Mutating a minibinder against a bacterial DUF488 family protein

The target was a bacterial DUF488 family protein.

Target sequence: MVKKIKKKIIYTIGSAARSQDDFLKTLKDWGVKTLVDVRRFPTSKYERFKRENLDTLLFSSEIEYVYMGKDLGGFRKGGYEAYVKTKKYKQALKSLEKLAKKNSTVIMCCERLPAGCHRRHIGQSLKKLGWKVVDII

Starting binder: QRRLRREKRRVDRQFRRLERQQFRAAAKAKKEYKANRGDPGGQRAIFRRAKRTVKAYQKLLRKKERQLRRLDRAIAQ

In silico complex, binder last:
């Protein structure tokens, strides 16, 4: 079977302490159309990053919000390294791939850098599946 | 220093109030948008108004953020 010629690309971003303006401008500048929230607990000390507020804010910028923290979130019994081997994780990863093939997609968690966040493991999994993973810093 | 910290708390309360107002307006607009499925012209109008409203709040919030940064610098001295 011939492999797809088109480059498969997905982005990652951390909410960190980004201002509303910086966050939205950054997503628009990278051409993002879908934000996938992979936080186990989709809350923040910043009102703009609480799930409900983020969803409505992204709507006004024509960006779809999708919550996948239930199945891709951190805080896994036995650690995230063990979790990536599970059927549940692999199924969630397939769903994420489907979204990312349809529209330019970013996965989001709290930490500015992937190293401090379970999203680094998701990135590693996607690389093994042929995706180019671009970390927006 | 006590006066500057009091002023910072006042501006921070103003910032949080504007944020809440923005999110309420945006949530209302999204709800109206959804309720108008089957009316693309109505949905486009609702969406355009939502964008204008959020942009207006963003302008006000940026002003408060600049004030807070100035106060933080003054308190640090």
């Amino acid at each position: 079977m011939v492999k797809k010629i088109k480059k498969k690309i997905i982005y990652t971003i951390g909410s960190a302490a980004r201002s509303q303006d910086d966050f939205l401008k950054t997503l628009k500048d990278w051409g993002v159309k879908t934000l996938v929230d992979v936080r186990r607990f989709p809350t923040s000390k910043y009102e703009r990053f609480k799930r409900e507020n983020l969803d409505t804010l992204l709507f006004s910028s024509e960006i779809e919000y999708v919550y996948m923290g239930k199945d891709l979130g951190g805080f896994r019994k036995g650690g995230y390294e063990a979790y990536v081997k599970t059927k549940k994780y692999k199924q969630a990863l397939k769903s994420l791939e489907k979204l990312a093939k349809k529209n330019s997609t970013v996965i989001m968690c709290c930490e500015r850098l992937p190293a401090g966040c379970h999203r680094r493991h998701i990135g590693q999994s996607l690389k093994k599946l042929g995706w180019k993973v671009v970390d927006i810093i | 220093q006590r006066r500057l910290r009091r002023e910072k708390r006042r501006v921070d309360r103003q910032f949080r109030r504007l944020e809440r107002q923005q999110f309420r307006a945006a949530a209302k607009a999204k709800k109206e948008y959804k309720a108008n499925r089957g009316d693309p012209g109505g949905q486009r109008a609702i969406f355009r108004r939502a964008k204008r409203t959020v942009k207006a709040y963003q302008k006000l919030l940026r002003k408060k953020e600049r004030q807070l940064r100035r106060l933080d610098r003054a308190i640090a001295q």

Every structure and change in binding described here came from computational prediction, and none was measured.

We began with Gln58Tyr, on the binder's second helix, where the glutamine had grazed the target's Gln20, Asp21 and Leu24. Predicted binding was weaker, and the starting design remained the running best. The tyrosine lay against Gln20 and hydrogen-bonded to Asp21, so the contacts alone did not explain the loss.

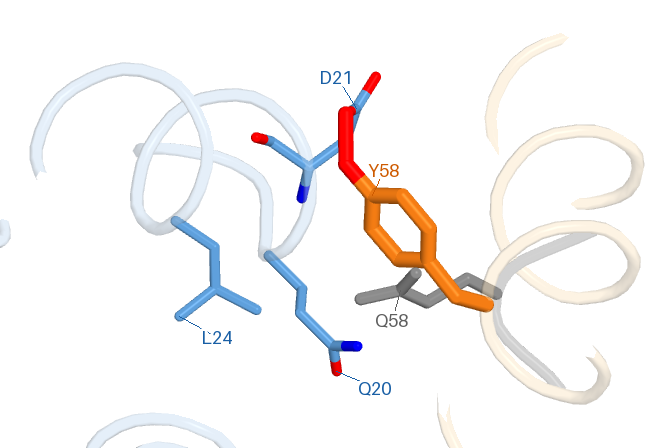
Gln58Tyr beside target Gln20, Asp21 and Leu24, with the old side chain gray, the new one orange and target residues blue. The close-ups each come from a single predicted structure, whose polar contacts are dashed; some don't hold up in repeat predictions, and the text doesn't count them.

Ala26Tyr, on the first helix, enlarged a residue that had rested on the target's Thr56. This mutant was predicted to bind far worse. The tyrosine reached target Thr56, Leu57 and Ser60, hydrogen-bonding to the serine, while the binder's Val54 lost its contact with Ser60. The long, rigid side chain may have crowded the neighboring helix.

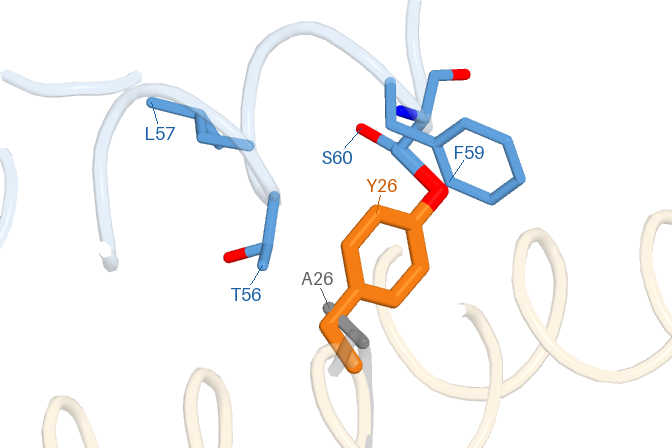
Ala26Tyr with target Thr56, Leu57, Phe59 and Ser60.

Phe47Arg replaced a second-helix ring that had touched the target's Phe59, Ser60 and Glu62. The mutation was computed to be favorable, and this mutant became the running best. The arginine kept contact with Phe59 and Glu62 and added a hydrogen bond to the Phe59 backbone. A long hydrogen-bond donor probably suited this spot, and its positive charge may have complemented the glutamate.

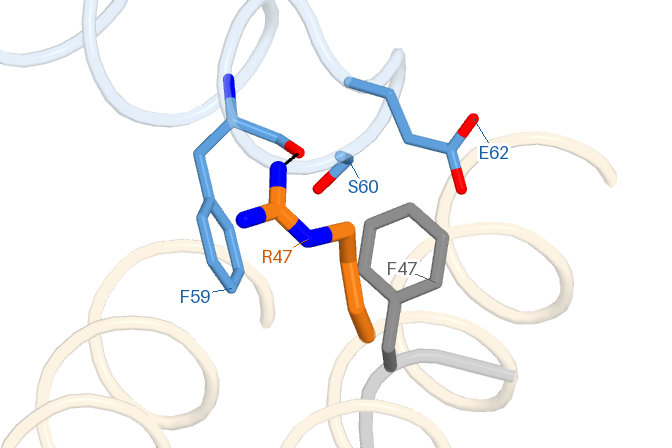
Phe47Arg with target Phe59, Ser60 and Glu62.

With Arg47 in place, Tyr33Asn shortened a first-helix residue that had leaned on the target's Phe59. It was expected to reduce affinity. The asparagine still touched Phe59, and binder Ala50 settled against target Ser60, but Arg47 lost both its backbone hydrogen bond and its contact with target Glu62. The tyrosine ring may have helped hold that arrangement together.

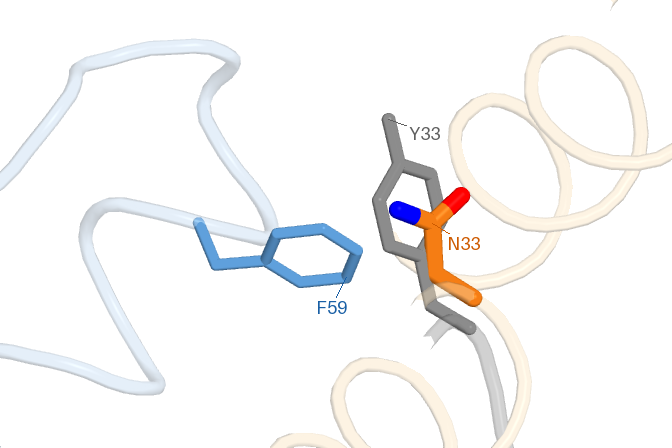
Tyr33Asn with target Phe59.

The next mutant combined Glu19Tyr, Ala50Arg and Arg62Lys. Glu19 had brushed the target's Glu47 and Arg48, Ala50 had skimmed its Phe59 and Ser60, and Arg62 had formed a salt bridge with its Asp21. Predicted binding was much weaker. The binder could not be placed reliably, so no individual mutation could be blamed.

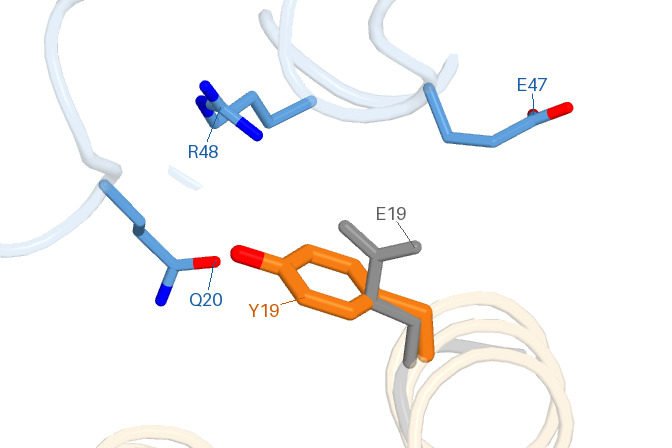
Glu19Tyr, overlaid on the earlier pose, with target Gln20, Glu47 and Arg48.

Phe23Trp, Ala27Thr and Lys51Thr came together. Phe23 had nestled among the target's Glu47, Arg48, Asn53 and Leu57, while Ala27 lightly touched target Thr56 and Lys51 lightly touched target Ser60 and Glu62. The set was computed to be strongly unfavorable. Trp23 lost the Glu47 contact, Thr27 stayed marginal, and Thr51 hydrogen-bonded to the Ser60 backbone. The larger ring may have fitted poorly, though it was not tested alone.

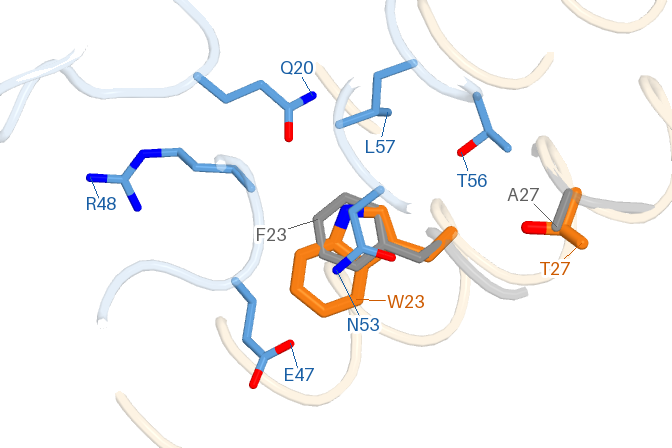
Phe23Trp and Ala27Thr with target Glu47, Arg48, Asn53, Thr56 and Leu57.

Then came Glu19Ala, Arg47Leu and Gln58His. Glu19 had been at the fringe of target Glu47 and Arg48, and Arg47 had bonded to the target's Phe59 backbone. In the running best, Gln58 touched target Gln20 and hydrogen-bonded to Asp21. The mutant was predicted to bind much worse. Ala19 made no lasting contact, Leu47 touched Phe59 and Glu62 without the hydrogen bond, and His58 only grazed its partners. The lost hydrogen bonds plausibly outweighed a new salt bridge from binder Lys51 to target Glu62.

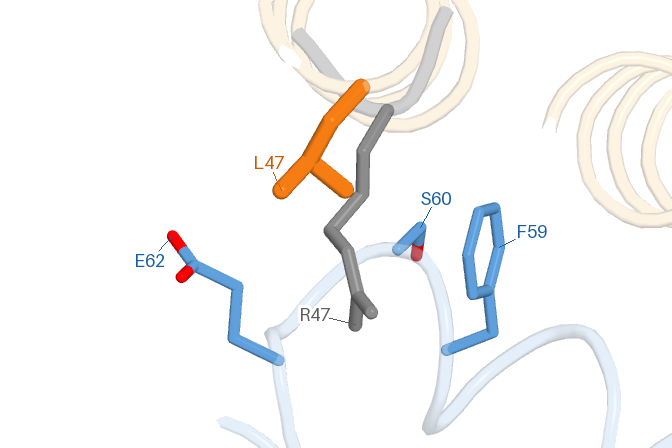
Arg47Leu with target Phe59, Ser60 and Glu62.

Ala26Glu, Lys30Gln and Arg47Met altered the alanine on target Thr56, a lysine that salt-bridged to target Asp55 and touched Phe59, and the arginine bonded to the Phe59 backbone. Together they were expected to reduce affinity sharply. No dependable complex emerged. Removing positive charges and adding a negative one may have been a poor match for the target's Asp55 and Glu62.

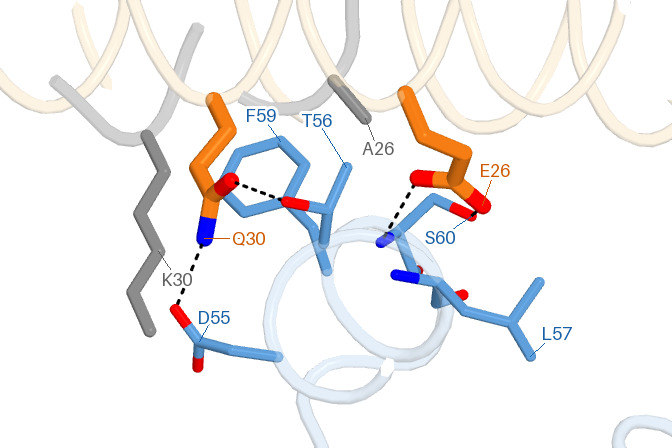
Ala26Glu and Lys30Gln with target Asp55, Thr56, Leu57, Phe59 and Ser60.

Phe23Gly, Lys30Glu and Tyr33Leu all fell on the first helix. Phe23 had sat against target Arg48 and its surroundings, Lys30 had paired with target Asp55, and Tyr33 had covered target Phe59. Predicted binding was far weaker, and the binder's position was uncertain. Losing both rings while reversing a charge probably removed too much support.

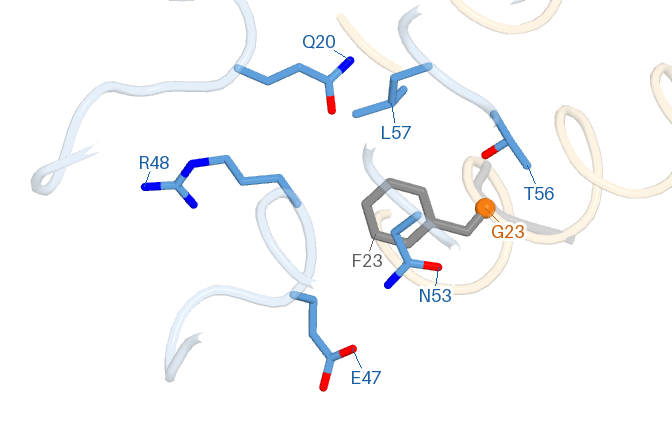
Phe23Gly, overlaid on the earlier pose, with target Glu47, Arg48, Asn53 and Leu57.

Another mutant joined Phe23Gly with Ala27Ile and Gln58Arg. The old residues had met the target's Arg48 patch, the edge of its Thr56, and its Gln20 and Asp21, respectively. This combination was computed to be highly unfavorable. Gly23 only skimmed target Asn53 and Thr56. Ile27 reached target Glu52 and Thr56, Arg58 salt-bridged to Asp21 and touched Leu24, and binder Glu19 and Arg20 met target Glu47. These gains apparently could not replace the ring, and glycine also tends to destabilize helices.

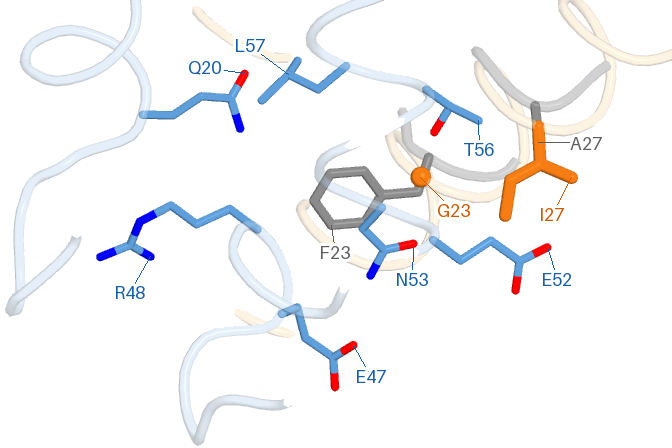
Phe23Gly and Ala27Ile with target Arg48, Glu52, Asn53, Thr56 and Leu57.

Lys30Glu on its own reversed the charge of the residue that had paired with target Asp55 and touched Phe59. The mutant was predicted to bind worse. The glutamate lay against target Thr56 and Phe59 but brought its negative charge close to Asp55, likely turning attraction into repulsion.

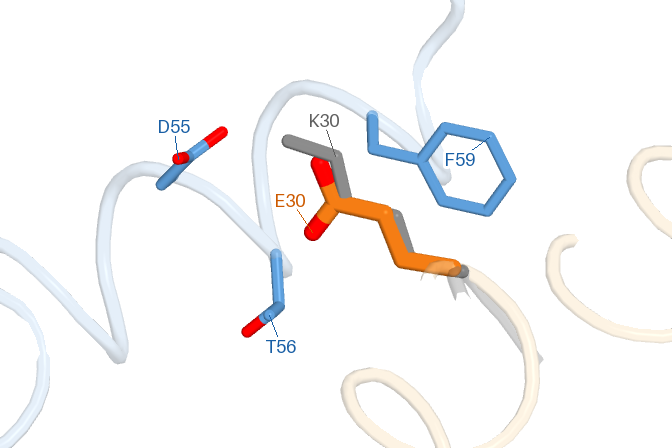
Lys30Glu with target Asp55, Thr56 and Phe59.

Lys30Glu was also combined with Glu19Asn and Ala29Met. Besides the lysine's bridge to target Asp55, this involved Glu19's light contact with target Glu47 and Arg48, and Ala29's with target Phe59. Predicted binding was much weaker, with no trustworthy arrangement of the chains. Since the charge reversal alone had cost less, the other mutations probably added to the loss.

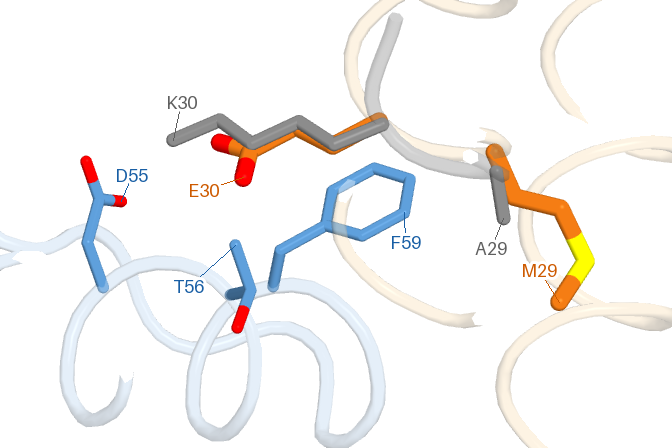
Lys30Glu and Ala29Met with target Asp55, Thr56 and Phe59.

Lys30Asn put a short, neutral residue in place of the lysine that had reached target Asp55 and Phe59. It was computed to be unfavorable. The asparagine kept only Phe59, although binder Glu19 moved against target Glu47. Giving up Asp55 with little in return was the likely cost.

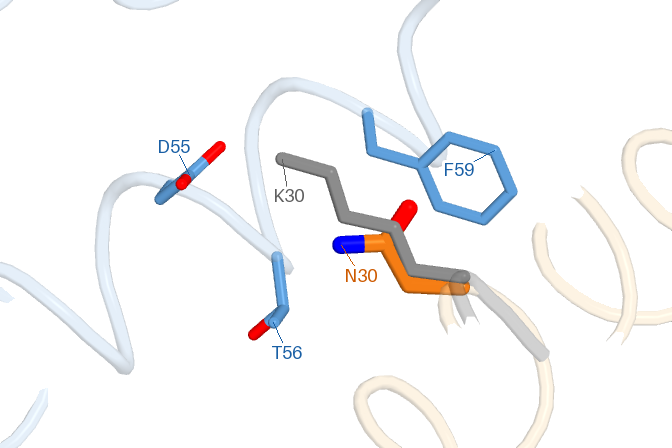
Lys30Asn with target Asp55, Thr56 and Phe59.

Glu19Tyr, Arg47Val and Gln58Asn changed the light contact with target Glu47 and Arg48, along with the residues hydrogen-bonded to the target's Phe59 backbone and Asp21. A large reduction in affinity was expected. The binding mode was unresolved, but valine cannot donate a side-chain hydrogen bond, and asparagine may have been too short to reach Asp21.

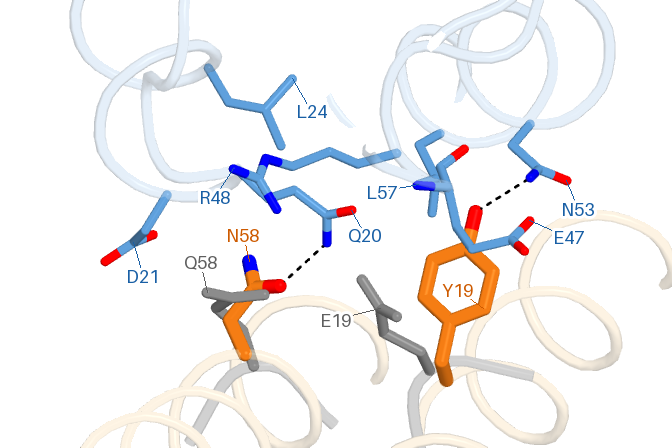
Glu19Tyr and Gln58Asn with target Gln20, Asp21, Leu24, Glu47 and Arg48.

Phe23Trp, Lys30Arg and Ala50Gly replaced the ring beside target Arg48, the partner of target Asp55, and an alanine just touching target Phe59 and Ser60. The mutant was predicted to bind far worse, and it could not be positioned with confidence. Arginine preserved the charge, so the bulkier ring or the helix-loosening glycine may have mattered more.

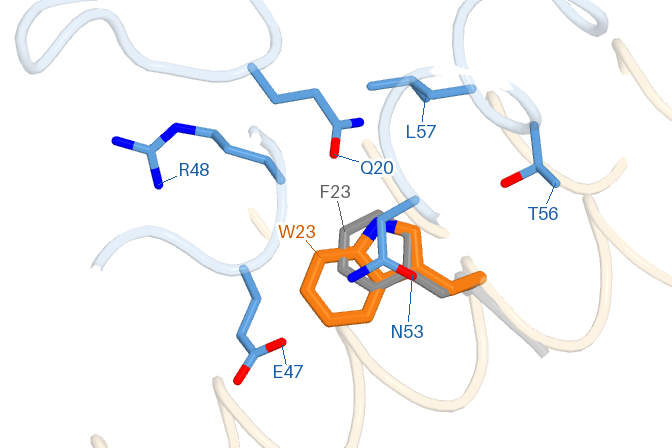
Phe23Trp with target Glu47, Arg48, Asn53 and Leu57.

Glu19Arg, Ala26Gln and Ala27Leu changed the glutamate near target Glu47 and Arg48, and both alanines facing target Thr56. They were computed to be very unfavorable. With no reliable complex to inspect, the cause stayed open, though Arg19 could have repelled the target's Arg48.

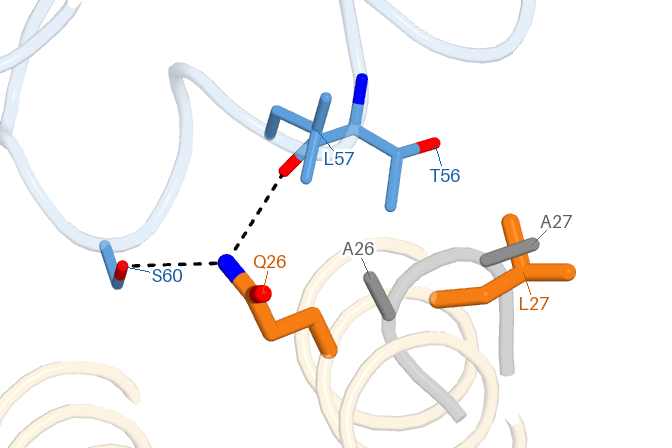
Ala26Gln and Ala27Leu with target Thr56, Leu57 and Ser60.

Ala26Leu, Lys30His and Ala50Ser came next. Ala26 had rested on target Thr56, Lys30 had engaged target Asp55 and Phe59, and Ala50 had skimmed target Phe59 and Ser60. Predicted binding was stronger, and this mutant became the running best. Leu26 met target Leu57, His30 lay across Asp55, Thr56 and Phe59, and Ser50 sat against Ser60. Elsewhere, binder Glu19 met target Glu47, Lys51 salt-bridged to target Glu62, and Val54 shifted from Ser60 to Leu57. Closer packing may have offset the lost Asp55 salt bridge, but no single mutation could be credited.

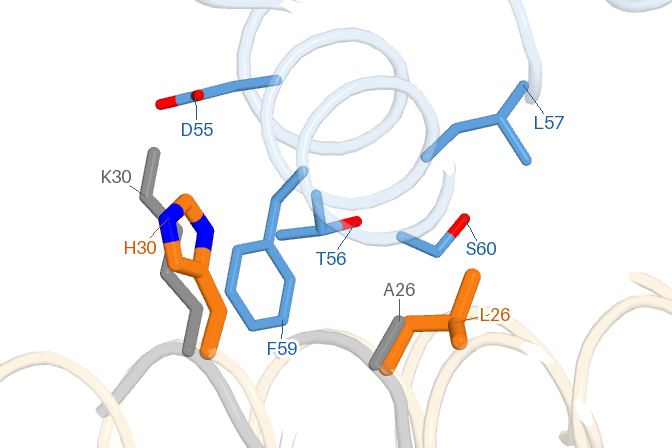
Lys30His and Ala26Leu with target Asp55, Thr56, Leu57, Phe59 and Ser60.

On that background, Val54Leu lengthened the second-helix residue touching target Leu57. Predicted binding was about the same, so the valine stayed. The leucine reached both Leu57 and Ser60 on the target, suggesting room for either side chain but little reward for the extra size.

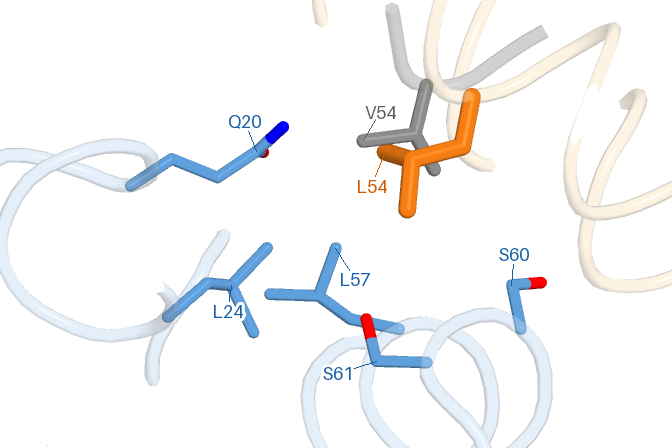
Val54Leu with target Leu24, Leu57 and Ser60.

The best design overall carried Ala26Leu, Lys30His, Phe47Arg and Ala50Ser. It was predicted to bind far better than the starting design, with a confidently modelled interface.

Final binder: QRRLRREKRRVDRQFRRLERQQFRALAKAHKEYKANRGDPGGQRAIRRRSKRTVKAYQKLLRKKERQLRRLDRAIAQ

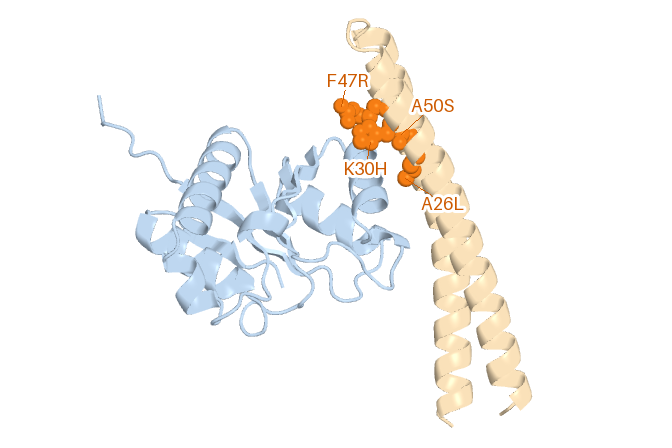
The final complex, with the target pale blue, the binder pale orange and side chains that differ from the start as orange spheres.

For this target, the predictions favored close coverage of the stretch from Asp55 to Glu62. Single mutations supported an arginine at binder position 47, hydrogen-bonding to the target's Phe59 backbone, and a tyrosine at 33 against that phenylalanine. Medium-sized hydrophobic residues at binder positions 26 and 54 suited target Leu57. Position 30 did best when it reached target Asp55, either as lysine or as histidine in the company of Leu26 and Ser50.

The favored design also kept Phe23 against the target's Glu47, Arg48 and Asn53, although replacements were only tried in combination. Its polar contacts ran from binder Glu19, Gln22, Lys51, Gln58 and Arg62 to target Arg48, Gln20, Glu62 and, for the last two, Asp21. The predictions argued against tyrosine at binder position 26 or 58, asparagine at 30 or 33, and a negative charge facing target Asp55, and they did not favor any combination that gave up Phe23 or Arg47.